# Substitutions in a minibinder against purine nucleoside phosphorylase

The target was purine nucleoside phosphorylase from a Marinimicrobia bacterium.

Target sequence: MKTTVKESSFTLEDLSLHLQNEVYASIVYRAGKRKGRFNDLLNFSDRLDNNGKVAYARQIHSNKVVSVDTPGLVGECDGLISDCPNVVLAIQVADCLPIFLTAPDMSVIGLIHAGWRGTVAGIAGEAVLKLKEDFSVKPKLLSCFIGPSIHTCCYTVGAEVKEKFHTDHLTKNGPSHYTLDLISANSAQLSEAGVAAEKITVDKRCTHCSESGLHSYRRHGDRAGRNICFLSLK

Starting minibinder: MSLEERMRKAGISRQQYDKMVSLFMAFLRETASPNKNPDIIASLKEQLYEEYDKLGDKAQVFMDNELEDMFYEFAKQQ

Folding the sequences together gives this model.
Amino acid sequence: MKTTVKESSFTLEDLSLHLQNEVYASIVYRAGKRKGRFNDLLNFSDRLDNNGKVAYARQIHSNKVVSVDTPGLVGECDGLISDCPNVVLAIQVADCLPIFLTAPDMSVIGLIHAGWRGTVAGIAGEAVLKLKEDFSVKPKLLSCFIGPSIHTCCYTVGAEVKEKFHTDHLTKNGPSHYTLDLISANSAQLSEAGVAAEKITVDKRCTHCSESGLHSYRRHGDRAGRNICFLSLK
Amino acid sequence: MSLEERMRKAGISRQQYDKMVSLFMAFLRETASPNKNPDIIASLKEQLYEEYDKLGDKAQVFMDNELEDMFYEFAKQQ
């Protein structure tokens, strides 16, 4: 009997206004009774099909950023950049930062997945560097939007993680317990790479503590579903 | 650790594993087909949920990992 449960409903949120409506940006996540990693795995292909336009990667928490010009699985990496209007970039997140990058003057986009390991490895800076190298993007003209992610209200980390970050991004909240601000760490890396501070905006929603229905690894562990971020040129 | 050892620790039988894998591969092939049939996809999803719901918690986590690997291996071949 499935009268109370159908295939999970989707929420699609348009995020394009955060990038001056110069690109198509969105985040998609499932709500309802069929939540979790298995459910998202069965329904991920429906979103990745998108008439064969989506480029995506197996994310490995690296700083690797790949330039793409064709849809499909591009390999193992955590950032995708492109100047191709017929390719939709996609990444999956559950607490880790989805960072949307646009260079409207060059019609170039980037979408990166930044967890604590990728942040320590400098993925935000690598993304800006690769945009410069591959597409002649000027960092001062980039717009950056950090989508929904885990915030300092919830991101308690242990000693292993704490030891890897500058104290500017840490707040002590108990013996051997620190709260990590991944957003400030990545914003600093973007600024160091030449992105103007006023061009960096941040979604206020914490994926762990908000009542938004967004998926959170901190909340559900290995069973957590994934939020899928999409970015494409108009 | 071998697949059989990992299955034993997760509490999933070879029969359960093979059925989940067979259904999931059929699902991937249909979704990748140029003439994919939404009714067949929905039927395969329902069968997958039915079999998945019979698994205990450890077996479900195990299958999540196995099916994810299979998804990416399948995607490489597209």

All structures were computed rather than measured, so every effect on binding is a prediction.

## Binder positions around target R34, F38 and R223

The first candidate was Y49I+L67K. Binder Y49 lay against target R34, F38, N39 and L42 and hydrogen-bonded to N39, while binder L67 also touched F38. The modelled interface deteriorated sharply, and the binder could not be reliably placed. Losing the tyrosine and bringing a charge beside F38 may both have contributed.

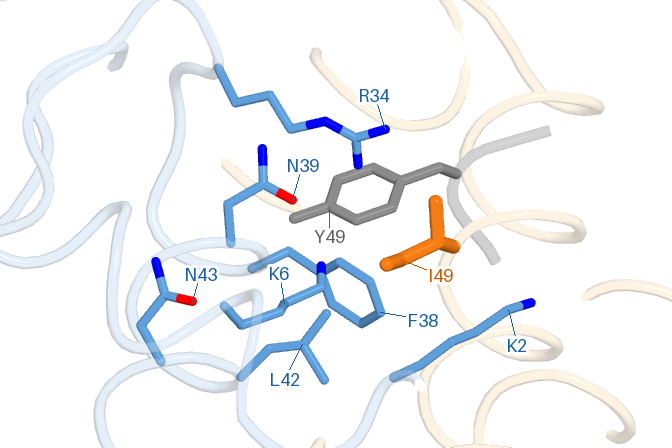
Y49I near target R34, F38, N39 and L42, with the old side chain gray, the new orange and target residues blue. Only one of the repeated predictions is pictured each time, with dashes for its possible hydrogen bonds; a bond that most other predictions lack is treated as absent in the text.

S13T+T31V altered binder S13, which had no steady partner, and T31, which grazed target D49. The score was essentially unchanged, and the starting design remained the parent. T13 stayed free and V31 only brushed target S45, D46 and D49, suggesting that both positions were peripheral.

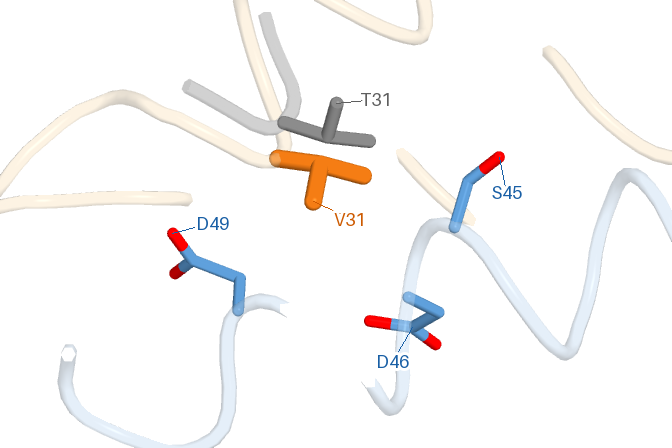
T31V beside target S45, D46 and D49.

In D53H+Q60D, the replaced residues had formed a salt bridge with target R34 and a hydrogen bond to target R223, respectively. The modelled interaction became much weaker, with no dependable binding pose. Histidine was probably a poor substitute for an acid beside arginine, although its effect was not isolated.

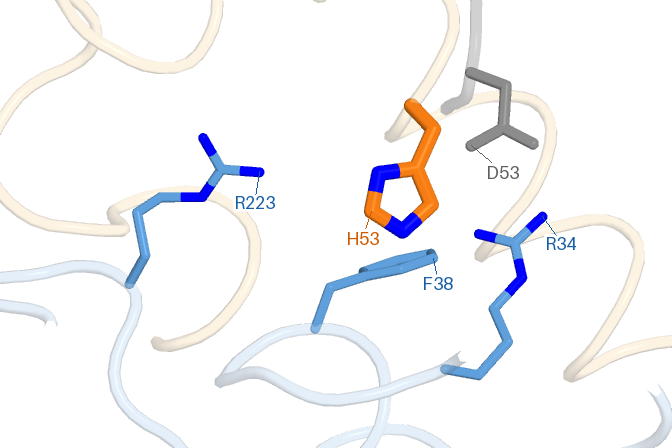
D53H laid onto the parent's pose, with target R34, F38 and R223.

Q60I+A75V changed the same partner of target R223, together with binder A75, which touched target L73. This candidate was inferior by the score. V75 reached target Y56 as well as L73, but I60 could not hydrogen-bond and binder M20 left target F38, losses that may have outweighed the added packing.

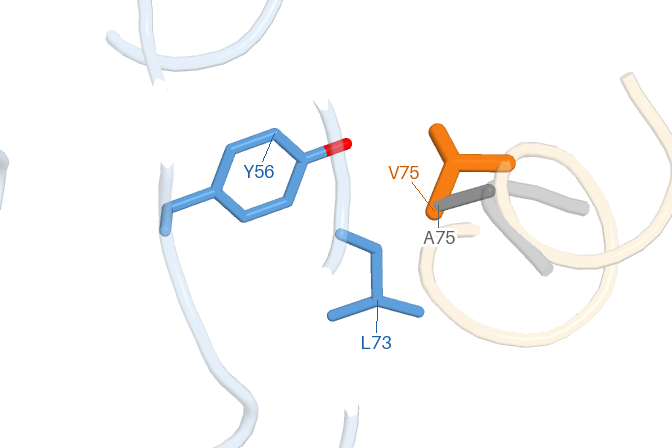
A75V with target Y56 and L73.

Binder D64 rested against target R37, and binder L67 against target F38. With D64N+L67Y, the modelled interaction held roughly steady, and the parent was kept. Both new residues preserved these contacts, suggesting that position 67 had room for a ring.

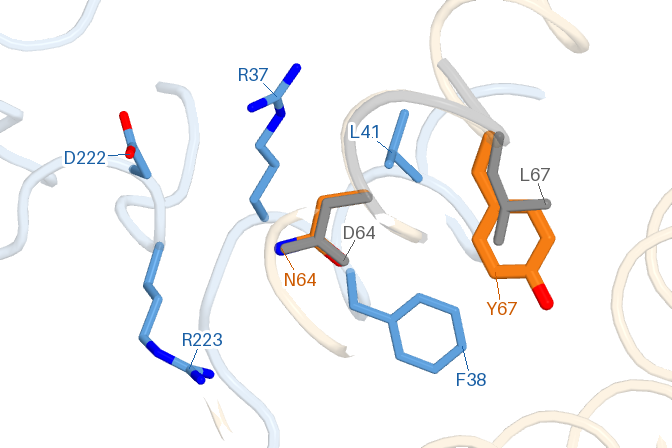
D64N+L67Y among target R37, F38, L41, D222 and R223.

## Binder helix 4 and target R58, L73 and Q92

Y52T+Y72R replaced two binder tyrosines: Y52 touched target F38, while Y72 lay against target R58 and L73 and hydrogen-bonded to Q92. The candidate was far inferior by the score and had no trustworthy pose. Threonine may have covered F38 poorly, and arginine may have been repelled by R58.

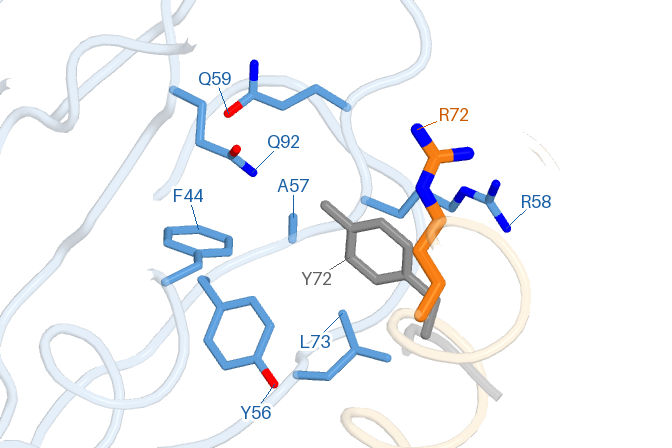
Y72R superimposed on the parent's pose, near target R58, L73 and Q92.

E68Y+Y72F removed the acid that paired with target R37 and the hydroxyl that bonded to target Q92. A large deterioration of the modelled interface followed, leaving the binder's placement uncertain. Since phenylalanine preserved the ring, the lost salt bridge or added bulk at position 68 seemed the likelier cause.

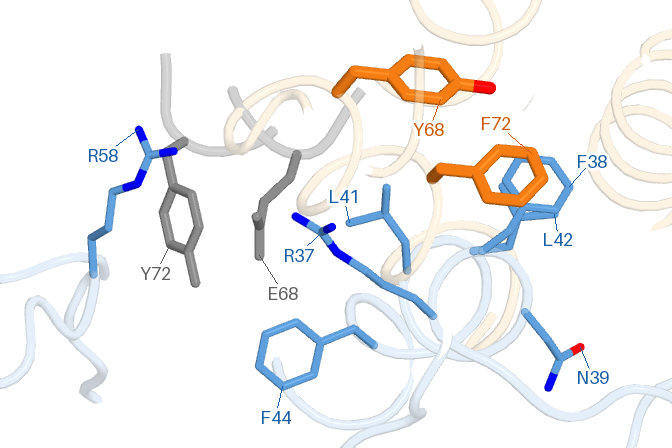
E68Y+Y72F laid onto the parent's pose, with target R37, L41, F44 and R58.

D64N+Y72N introduced asparagine at the positions facing target R37 and the R58, L73 and Q92 patch. The modelled interaction weakened greatly, and no reliable contacts could be assigned. D64N had been tolerated in an earlier pair, so suspicion fell on the missing ring.

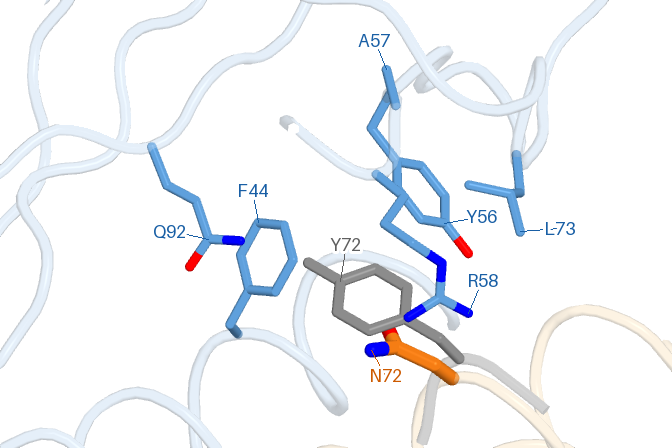
Y72N near target Y56, R58, L73 and Q92.

F71L+Y72F shrank binder F71, which touched target L41 and Y56, and again removed the hydroxyl directed at target Q92. The modelled interface improved, and this candidate became the parent. L71 now met target F44, F72 retained target R58 and L73, and binder D57 gained a salt bridge with target R223. Leucine may have fitted this surface better, and the Q92 bond was evidently dispensable here.

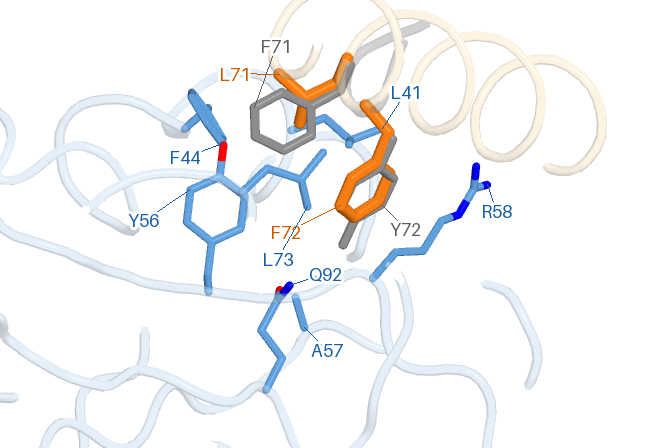
F71L+Y72F with target L41, F44, Y56, R58 and L73.

D64N+F72Y neutralised the aspartate beside target R37 and returned a hydroxyl to the ring lying on target R58 and L73. Superior by the score, it was carried forward with L71 in place. N64 still touched R37, and Y72 recovered its hydrogen bond to target Q92. That bond plausibly helped, though the two substitutions were not separated.

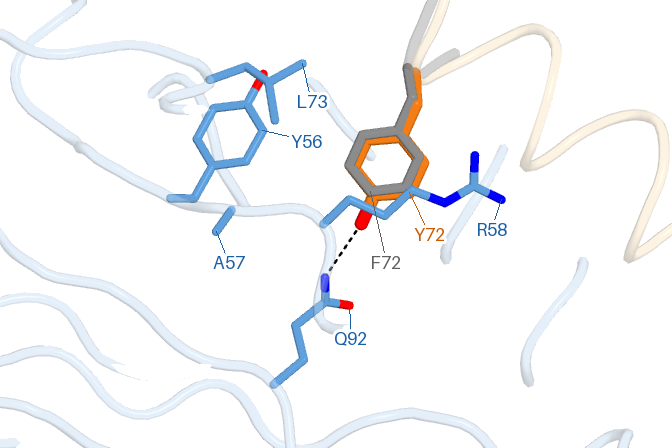
F72Y beside target R58, L73 and Q92.

## The hydrophobic surface from target F38 to L73

L48I+Y52V placed β-branched residues where binder L48 touched target L42 and binder Y52 touched target F38. The modelled interaction grew far weaker. Both contacts survived, but binder Y49 lost F38 and binder Y72 lost its bond to target Q92. Such branching is less favourable in helices and may have disturbed the seating of helix 3.

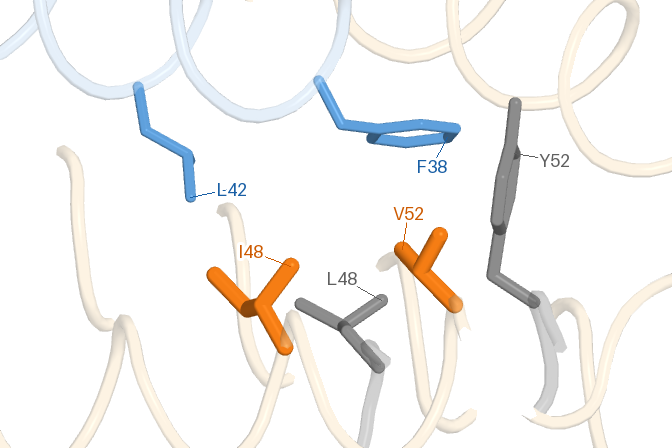
L48I+Y52V against target F38 and L42.

N64Q+Y72D lengthened the amide beside target R37 and replaced the tyrosine contacting target R58, L73 and Q92. By the score it was far inferior, and no convincing pose emerged. Although an acid might have paired with R58, the result again suggested a need for aromatic packing there.

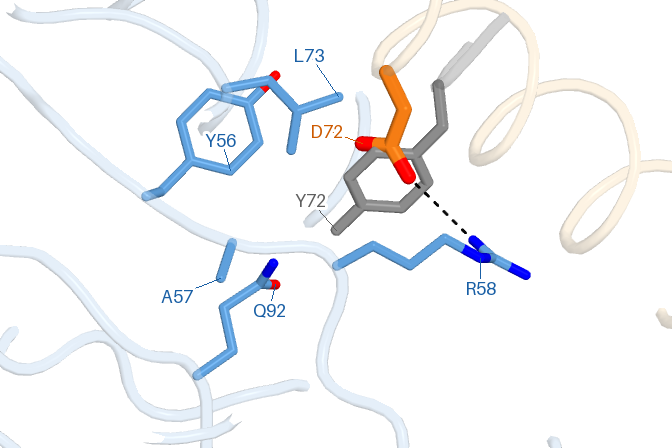
Y72D near target R58, L73 and Q92.

In the parent, binder F24 touched target L42 and binder L71 touched target F44. F24D+L71V caused the modelled interface to deteriorate severely. V71 kept its partner, whereas D24 scarcely reached L42. Exchanging a large hydrophobic group for a charge beside leucine was probably costly.

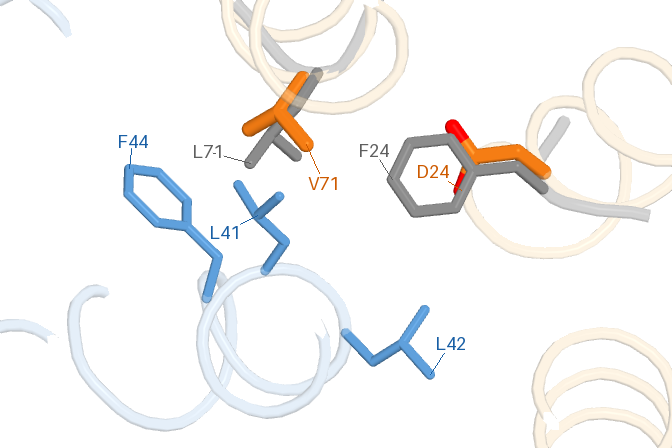
F24D+L71V with target L41, L42 and F44.

F24V+K76N replaced the same phenylalanine on target L42, along with binder K76, which grazed target L73. The modelled interaction was again much weaker. N76 remained marginal, V24 made no steady contact, and binder N65 lost its hydrogen bond to target R37. Position 24 apparently needed reach as well as hydrophobicity.

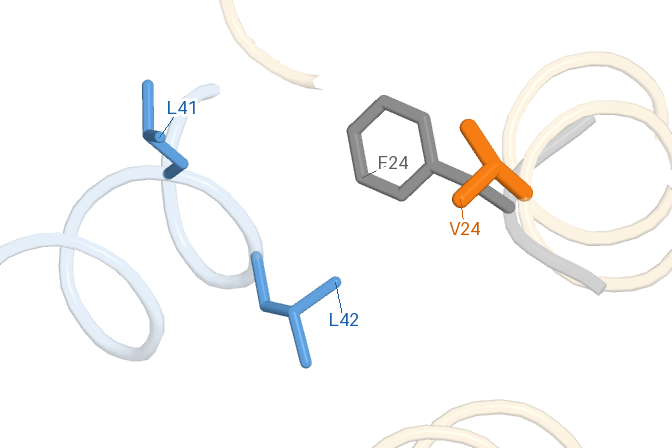
F24V beside target L41 and L42.

## Target R34 to F44 and the polar rim

E46I+A75K altered binder E46, salt-bridged to target R34, and binder A75, resting on target L73. The candidate proved inferior by the score. I46 had no steady partner, while K75 met target F44 and paired with target D49. The new salt bridge seemingly did not repay the contacts given up.

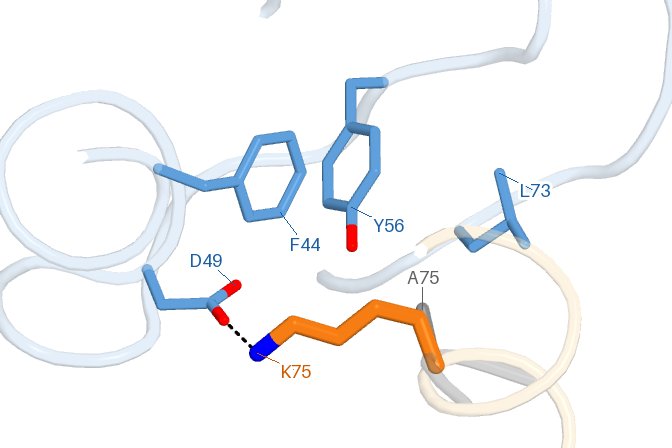
A75K among target F44, D49, Y56 and L73.

F27H+Y52M exchanged the binder rings touching target L42 and F38, respectively. The modelled interface was about as good as before, and the parent stayed. H27 kept L42 and hydrogen-bonded to its backbone, while M52 kept F38. Unlike threonine or valine, methionine may have been long enough to stand in for tyrosine.

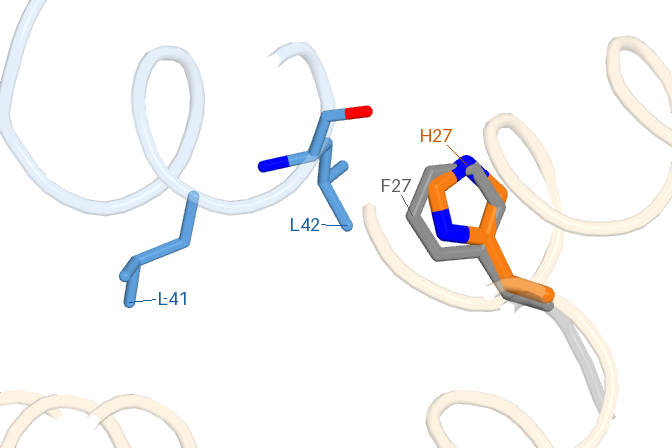
F27H beside target L41 and L42.

Y49L+N64D replaced the tyrosine spanning target R34, F38, N39 and L42 and restored the acid beside target R37. The modelled interaction weakened drastically. D64 still touched R37, but L49 retained only F38 and L42. As earlier parents had carried D64, the loss of tyrosine's breadth and its hydrogen bond to N39 was the more probable cause.

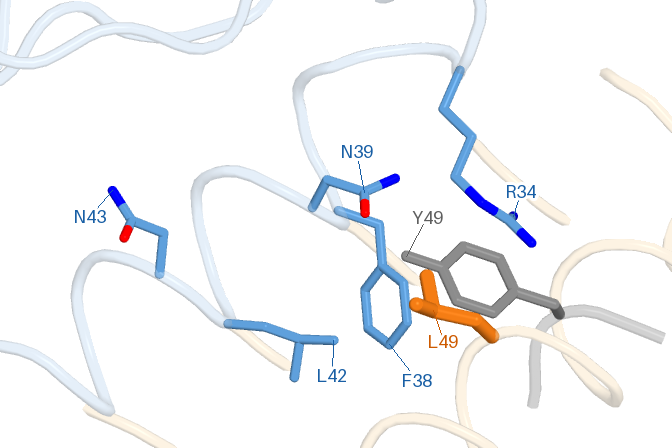
Y49L with target R34, F38, N39, L42 and N43.

E68Q+L71M changed binder E68, which paired with target R37 and touched target L41, and binder L71, which lay on target F44. The modelled interface deteriorated. Both positions kept their neighbours, but Q68 offered R37 only a hydrogen bond, and binder Y72 lost its bond to target Q92. Together with the E68Y candidate, this suggested a preference for negative charge at position 68.

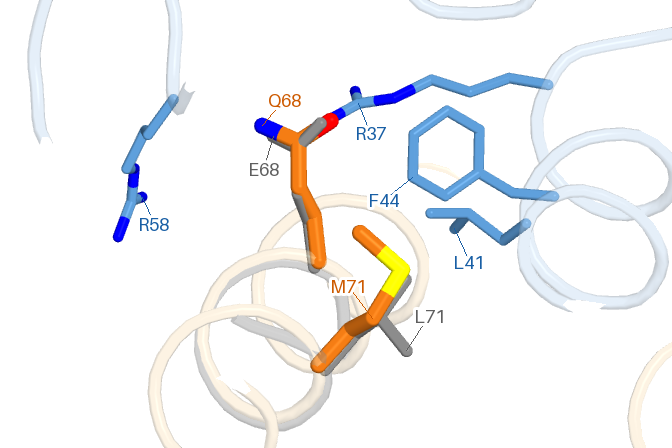
E68Q+L71M with target R37, L41, F44 and R58.

## The interface as a whole

The best design was the starting sequence with D64N+F71L, and it was far superior to the start by the score.

Final sequence: MSLEERMRKAGISRQQYDKMVSLFMAFLRETASPNKNPDIIASLKEQLYEEYDKLGDKAQVFMNNELEDMLYEFAKQQ

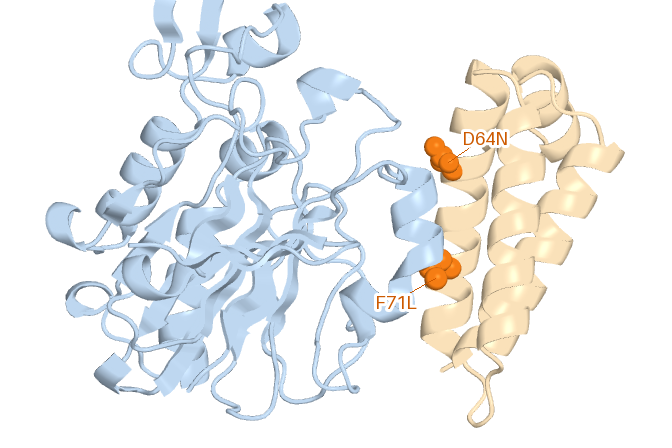
The final complex, with the target pale blue, the binder pale orange and the D64N+F71L side chains as orange spheres.

Because substitutions came in pairs, preferences at single positions remained inferences. The predictions favoured covering target F38 and L42 with large binder side chains: phenylalanine at 24, tyrosine at 49, where it also bonded to target N39, tyrosine or possibly methionine at 52, and leucine or tyrosine at 67. Further along binder helix 4, they favoured leucine at 71 against target F44, an aromatic ring at 72 against target R58 and L73, preferably tyrosine to reach Q92, and a small alanine at 75.

Around this core, the predictions favoured keeping binder acids opposite target arginines, particularly E68 at R37 and perhaps E46 and D53 near R34. They disfavoured candidates with smaller side chains at binder positions 24 or 49, short β-branched ones at 52, a non-aromatic residue at 72, or a charge facing the hydrophobic patch from 24 or 67.